A phenylalanine in a surface loop marked the binding site on the target, a cupredoxin domain-containing protein from Enterobacterales. Beside it lay a cluster of acidic side chains and a strand available for backbone pairing.

Target sequence: MRLTLTTLLFLSFLSIARADERPVFNLELTEKGFIPEILNVPANTRIKIKMLNSTTKVAELESFDMKFEKIATPGNSITVLTGPLHPGDYTFFDDYSVNNLRGKVVAKGISK

Starting minibinder, 85 residues: PSLLARIMVRRLRRIYRREKRKFLRRLARLKRRGKTDGEAARATKILYARFMAFKAMYRRMVIALAGPEALLENDYQADLDDDLQ

The predicted pose of the binder on its target:
Amino acid sequence: MRLTLTTLLFLSFLSIARADERPVFNLELTEKGFIPEILNVPANTRIKIKMLNSTTKVAELESFDMKFEKIATPGNSITVLTGPLHPGDYTFFDDYSVNNLRGKVVAKGISK
Amino acid sequence: PSLLARIMVRRLRRIYRREKRKFLRRLARLKRRGKTDGEAARATKILYARFMAFKAMYRRMVIALAGPEALLENDYQADLDDDLQ
Repeated sequence: MRLTLTTLLFLSFLSIARADERPVFNLELTEKGFIPEILNVPANTRIKIKMLNSTTKVAELESFDMKFEKIATPGNSITVLTGPLHPGDYTFFDDYSVNNLRGKVVAKGISK
Repeated sequence: PSLLARIMVRRLRRIYRREKRKFLRRLARLKRRGKTDGEAARATKILYARFMAFKAMYRRMVIALAGPEALLENDYQADLDDDLQ
């Protein structure tokens, strides 16, 4: 049985759509702050950070060092893209919090 | 919100993103210098305070035009590979 050109293009499209291999690092915002407060990630690697907003208020995950800003509504998760990061420390915070809750991404070198 | 309000909010959001990009580039340059330059460290504080005042005004303008729900559409994400000039 031979595949048609249309079938091959469709299968190629599906493969491309599923090929996002960026590692995902989980983060949670609670009323008392971020869990974890220090998120360890590989340096020099494009990554995703997925944050669950476990609070009852609108939050904004923001980082000047990593240059992102995204609103998370109560009870929902968001994903931000970042990296590649040189080895080092990168702060983030919830810009909507009265207490200016914050955390840190630590990018560690990869031995390759 | 009216069509005019939506158009105005879109334009304000473009201005905000442009100004944030400028702020982030200048902040990065000053923070590198501030490791060895006390005047750059002071300039960083001023730059930060001015941007945050601008952001607060932007938020108030969006709310006045289109209500607080219009702020839920805000985002910003830059490619770190292309952030310096």

The binder's first two helices surrounded target Phe64 and directed basic side chains toward the acidic cluster, while a short binder strand ran alongside target Lys67 to Glu69. All structures and binding outcomes here were predictions, with no affinity measurements behind them. Each mutant was made from, and compared with, the parent sequence, meaning the best binder up to that point.

## Mutant 1: K20T

Binder Lys20, in the first helix, formed salt bridges with target Glu62 and Glu69. With threonine in its place, predicted affinity was far lower, and the binder could not be placed reliably. The short, β-branched side chain probably failed to reach the target and may also have weakened the helix.

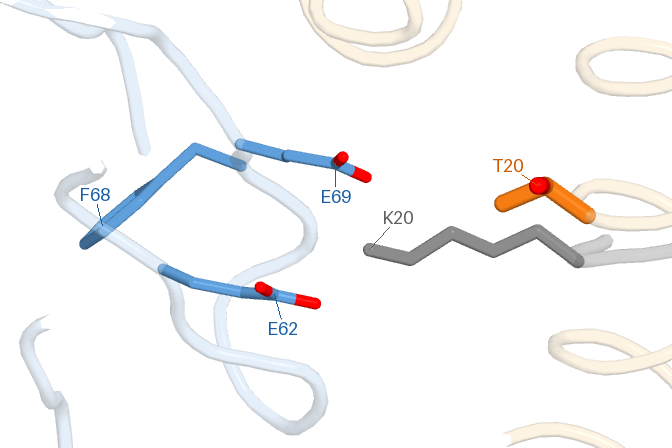
K20T is shown near target Glu62, Phe68 and Glu69, with the old side chain gray, the new one orange and target residues blue. Dashes in these pictures mark polar contacts in a single prediction; the text follows the consensus of the predictions, so the two can differ.

## Mutant 2: Y76F

Tyr76, in the binder's strand, rested against target Lys67 and shared a backbone hydrogen bond with target Glu69. The mutant lacking its hydroxyl ranked higher and became the parent sequence. Phe76 kept both interactions and also packed against Glu69, suggesting that a less polar ring fitted better along the aliphatic parts of these charged side chains.

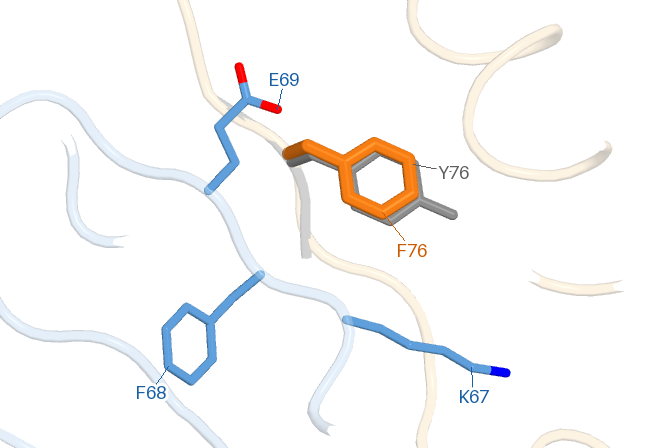
Y76F is shown beside target Lys67, Phe68 and Glu69.

## Mutant 3: K20R+L80A

Binder Lys20 paired with target Glu62 and Glu69, while Leu80, in the fourth helix, lay against target Met66, Lys67 and Gly83. By the model, the double mutant was far less likely to bind. No dependable arrangement emerged. Arginine preserved the charge, so its different shape, the packing lost with alanine, or both may have been responsible.

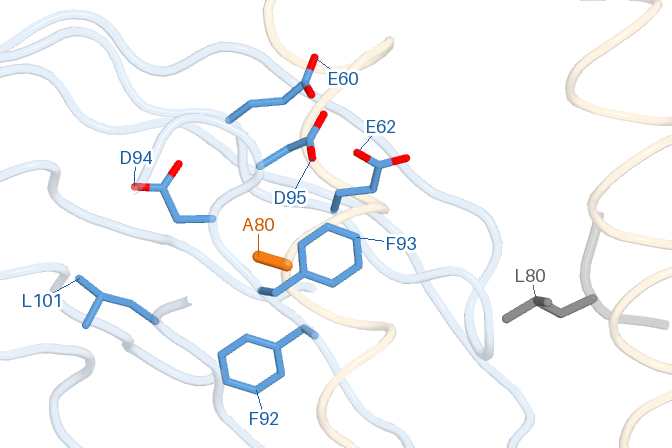
L80A is shown on the parent's pose, in a view including target Glu60, Glu62, Phe93 and Asp95.

## Mutant 4: M52W+K55N

In the binder's second helix, Met52 grazed target Phe64 and Asp95, and Lys55 formed salt bridges with target Glu60, Glu62, Glu69 and Asp95. The substitutions were predicted to destabilize the complex severely, leaving its geometry uncertain. Loss of a positive charge amid the carboxylates was a plausible cause, although crowding by tryptophan could not be excluded.

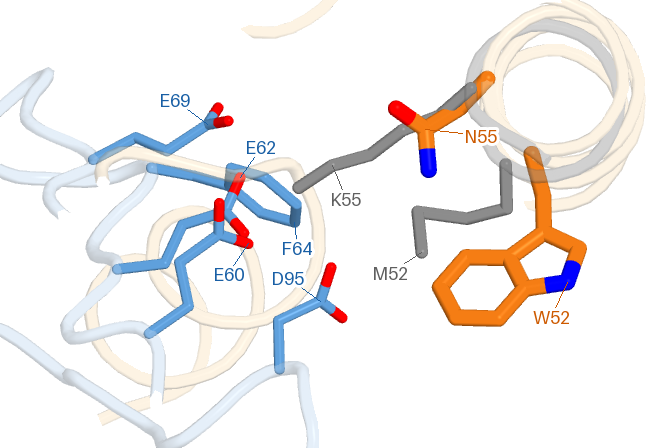
M52W+K55N is overlaid on the parent's pose with target Glu60, Glu62, Phe64, Glu69 and Asp95.

## Mutant 5: L72I+N74Q

Binder Leu72, in the third helix, contacted target Val58 and Thr73, while Asn74, in the following loop, only brushed target Ile71. This mutant ranked far lower. Ile72 retained Thr73 but lost Val58, Gln74 hydrogen-bonded to target Glu60 and Glu69, and binder Asp75 met target Lys70. The added polar contacts may have been poor compensation for hydrophobic packing, but the size of the drop was not readily explained.

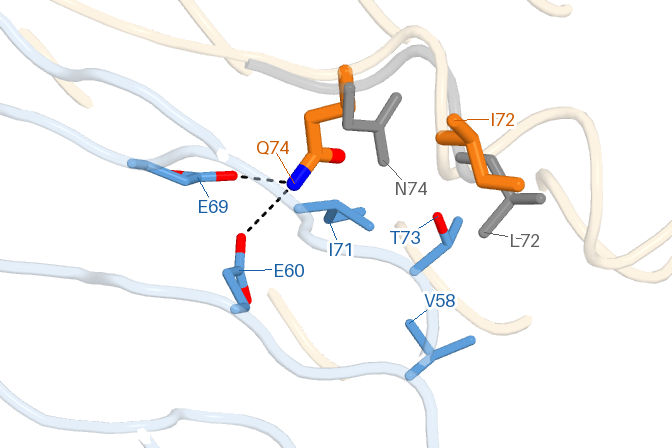
L72I+N74Q is shown with target Val58, Glu60, Glu69, Ile71 and Thr73.

## Mutant 6: Y48V+L84D

Tyr48, in the binder's second helix, packed against target Phe64, and Leu84, near the binder's C terminus, made marginal contact with target Lys67. The pair was predicted to be helpful, and both substitutions were carried forward. Val48 scarcely reached Phe64, but Asp84 formed a salt bridge with Lys67. Nearby, binder Asp82 met target His86, and binder Gln85 contacted target Leu85 and the Pro84 backbone. Better anchoring of the tail could account for the gain, though neither substitution was tested alone.

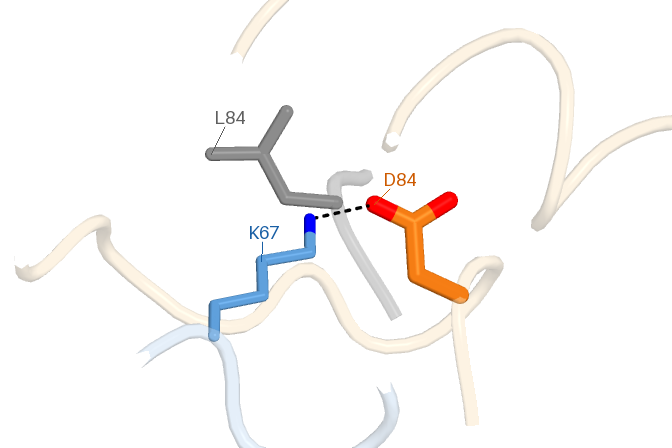
L84D is shown beside target Lys67, with the previous binder laid onto the new pose.

## Mutant 7: Q77R+L80Y

Gln77, in the binder's strand, lay against target Leu81 and hydrogen-bonded to its backbone; binder Leu80 touched target Met66, Lys67 and Gly83. Predicted affinity fell sharply. Arg77 made only glancing contacts, Tyr80 made no persistent ones, and binder Phe76 and Asp84 lost their packing against Lys67. Despite some new contacts elsewhere, the larger side chains seemed to loosen this segment from the target.

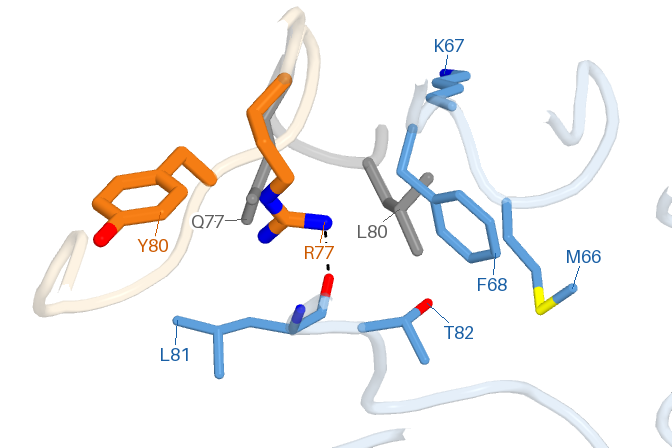
Q77R+L80Y is shown near target Met66, Lys67, Phe68 and Leu81, with the previous binder laid onto the new pose.

## Mutant 8: N74Y

The binder's loop residue Asn74 lightly touched target Glu69 and Ile71. Tyrosine there was predicted to be harmful. Its ring engaged those residues no more closely, although binder Asp75 gained contact with target Lys70. The contacts offered no clear reason for the decline.

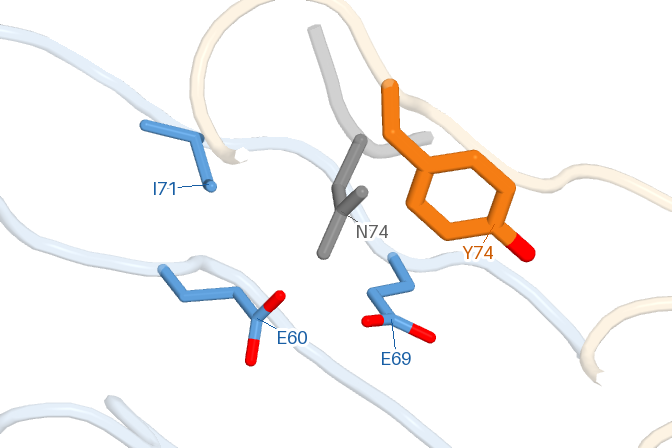
N74Y is shown with target Glu60, Glu69 and Ile71.

## Mutant 9: K55A+R59T

Binder Lys55 sat amid the target's acidic cluster, and Arg59, a helical turn away, paired with target Glu60 and Asp95 and leaned on Tyr96. Replacing both made binding much less likely, by the model, which settled on no reliable complex. The carboxylates presumably needed these positive partners to offset the cost of their partial burial.

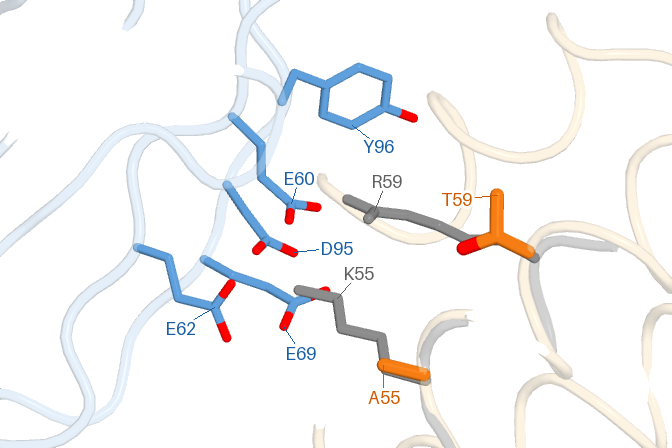
K55A+R59T is overlaid on the parent's pose with target Glu60, Glu62, Glu69, Asp95 and Tyr96.

## Mutant 10: A41E+Q77D

Ala41, in the binder's second helix, had no lasting contact with the target, whereas binder Gln77 engaged target Leu81. The mutant ranked far below the parent sequence and had no well-defined binding mode. Aspartate is shorter than glutamine and lacks a side-chain hydrogen-bond donor, which may have broken the link to the Leu81 backbone. An indirect effect of binder Glu41 remained possible.

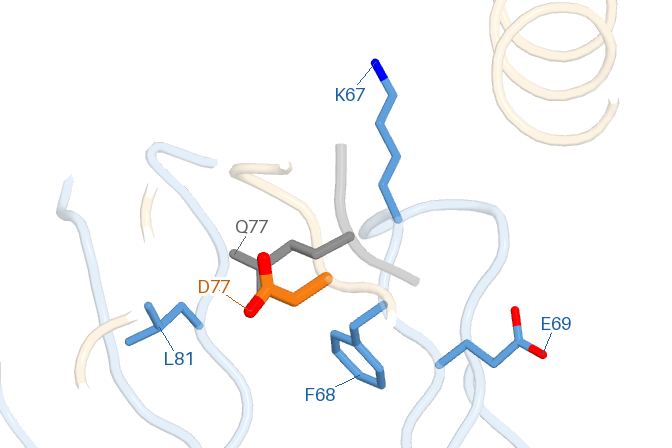
Q77D is shown with target Lys67, Phe68, Glu69 and Leu81.

## Mutant 11: K20F

An aromatic ring replaced binder Lys20, the salt-bridge partner of target Glu62 and Glu69. Predicted affinity was essentially unchanged, and the parent sequence was retained. Phe20 packed against target Phe64 and Glu69, with some contacts shifting along the binder's strand and tail. Nonpolar packing apparently compensated for the salt bridges. Together with K20T, this suggested that reach mattered more than charge here.

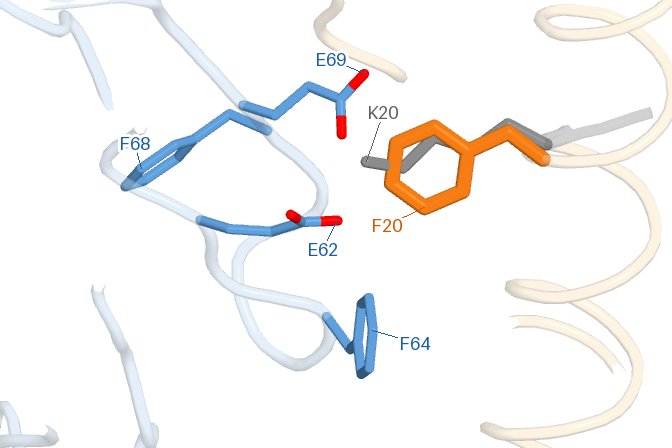
K20F is shown with target Glu62, Phe64, Phe68 and Glu69.

## Mutant 12: K20F+L27Y+F51W

The same replacement of binder Lys20 was combined with substitutions at Leu27, which contacted target Phe64 from the first helix, and Phe51, which skimmed it from the second. Together they were predicted to stabilize the complex, and this mutant became the parent sequence. Phe20, Tyr27 and Trp51 all packed against Phe64, as did binder Val48 and Met52, the latter also reaching target Phe93. Fuller enclosure of the Phe64 ring was the likely benefit. Because K20F alone had been neutral, the gain probably required L27Y, F51W or both.

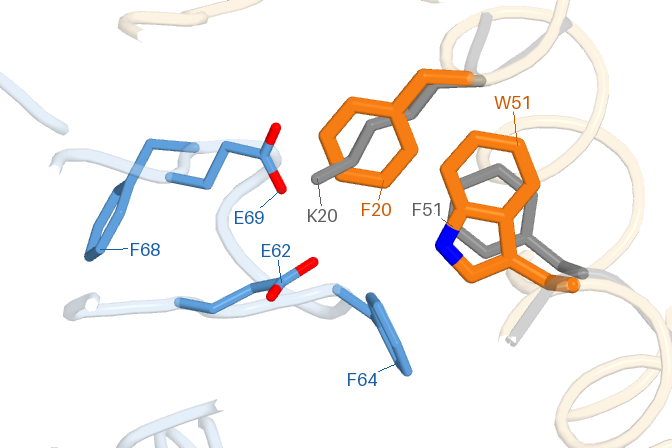
K20F+F51W is shown with target Glu62, Phe64, Phe68 and Glu69.

## Mutant 13: F20K+Y27F

Binder Phe20 and Tyr27 both bordered target Phe64, and Phe20 also touched target Glu69. This pair of substitutions was predicted to be harmless, but brought no gain and was not kept. Lys20 regained its salt bridges with target Glu62 and Glu69, while Phe27 stayed against Phe64. Position 20 again appeared to accept either chemistry, and the hydroxyl at position 27 seemed dispensable.

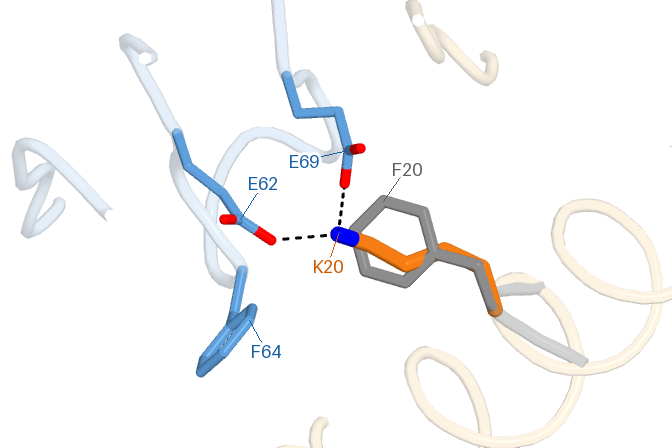
F20K is shown with target Glu62, Phe64 and Glu69.

## Mutant 14: L24D+F76V+L80R

Leu24, in the binder's first helix, touched target Phe64 and Lys67; binder Phe76 paired with the backbone of target Glu69; and binder Leu80 rested on Lys67. The combination was predicted to be very harmful, and no trustworthy placement was obtained. Burying a carboxylate beside Phe64 could be costly, as could bringing arginine near Lys67, but the three effects were not separable.

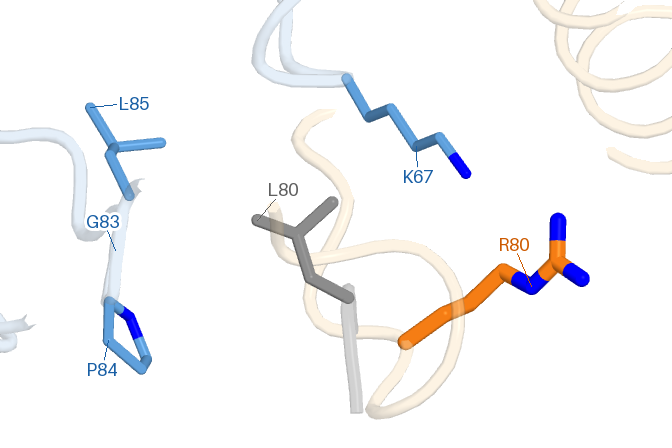
L80R is overlaid on the parent's pose with target Lys67, Gly83, Pro84 and Leu85.

## Mutant 15: A78D

Ala78, in the loop after the binder's strand, contacted target Lys67 and shared a backbone hydrogen bond with it. The aspartate mutant ranked about level with the parent sequence, which stayed in place. Both interactions persisted, and no salt bridge appeared. The position probably contributed mainly through its backbone.

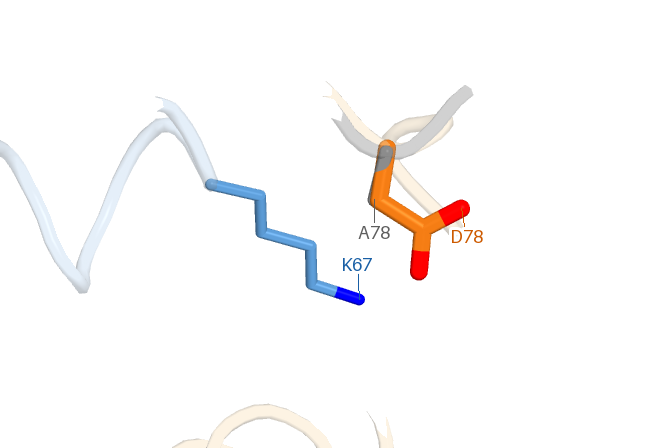
A78D is shown beside target Lys67.

## Mutant 16: W51V

Binder Trp51 flanked target Phe64. With valine there, predicted affinity was much lower, and the binder's position became uncertain. This single substitution pointed to a need for bulk: phenylalanine and tryptophan had both supported a complex, whereas valine probably left a gap beside Phe64 and suited the helix less well.

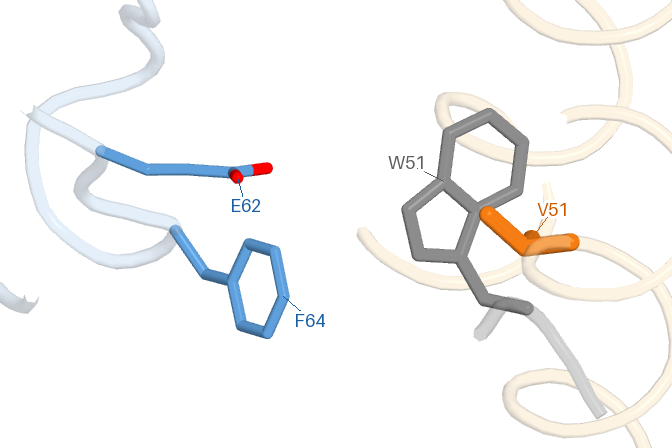
W51V is overlaid on the parent's pose with target Glu62 and Phe64.

## Mutant 17: R59N+L72V

Binder Arg59 engaged target Glu60, Asp95 and Tyr96, and binder Leu72 covered target Val58 and Thr73. Shortening both was predicted to destabilize the complex. Asn59 held no consistent contact, Val72 merely grazed target Ile71, and binder Asn74 lost a hydrogen bond that it made to Glu60 in the parent sequence. Lost charge pairing and lost packing may each have contributed.

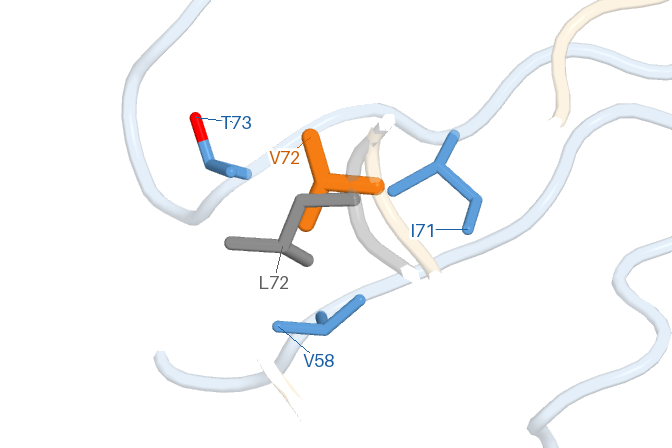
L72V is shown with target Val58, Ile71 and Thr73.

## Mutant 18: Y27R

Binder Tyr27 lay against target Phe64. By the model, the arginine mutant was about as likely to bind, and it was not adopted. Arg27 maintained the contact and added a salt bridge with target Asp65, but binder Val48 and Met52 no longer packed against Phe64, and Met52 also left target Phe93. These gains and losses may have cancelled.

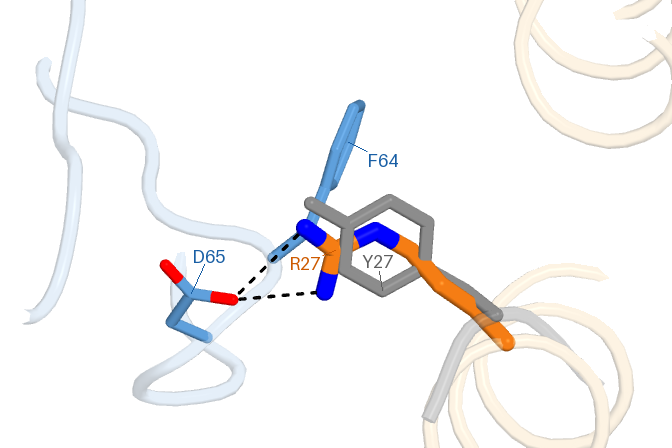
Y27R is shown with target Phe64 and Asp65.

## Final design and preferences of the site

The best design was mutant 12, which carried K20F+L27Y+Y48V+F51W+Y76F+L84D relative to the start. It ranked far higher than the starting binder, and its interface was predicted with confidence.

Final sequence: PSLLARIMVRRLRRIYRREFRKFLRRYARLKRRGKTDGEAARATKILVARWMAFKAMYRRMVIALAGPEALLENDFQADLDDDDQ

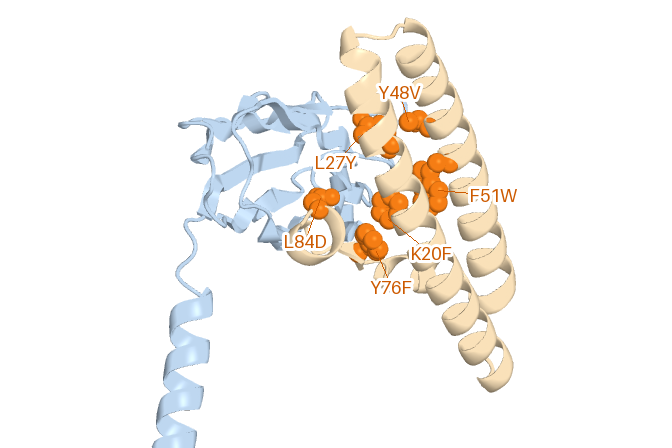
The final complex is shown with the target pale blue, the binder pale orange and side chains differing from the start as orange spheres.

The predictions favored a largely hydrophobic enclosure for target Phe64, built from binder positions 20, 23, 24, 27, 48, 51 and 52, with a large aromatic residue at 51. Position 20 accepted lysine or phenylalanine, and position 27 an aromatic ring or arginine. Next to this enclosure, they favored binder Lys55 and Arg59 facing target Glu60, Glu62, Glu69 and Asp95, although these two residues were changed only in combinations.

Along the target's strand, the preferred binders paired their backbone through positions 76 and 78, with phenylalanine better than tyrosine at 76 and either alanine or aspartate acceptable at 78. They retained Leu72, Gln77 and Leu80 and placed Asp84 against target Lys67, preferences that also rested on combined substitutions.

The predictions argued most directly against short, β-branched residues at binder positions 20 and 51 and against tyrosine at 74. Combinations that removed the positive charge at 55 or 59, put a charge at 24 or 77, or replaced Leu72 or Leu80 were also disfavored.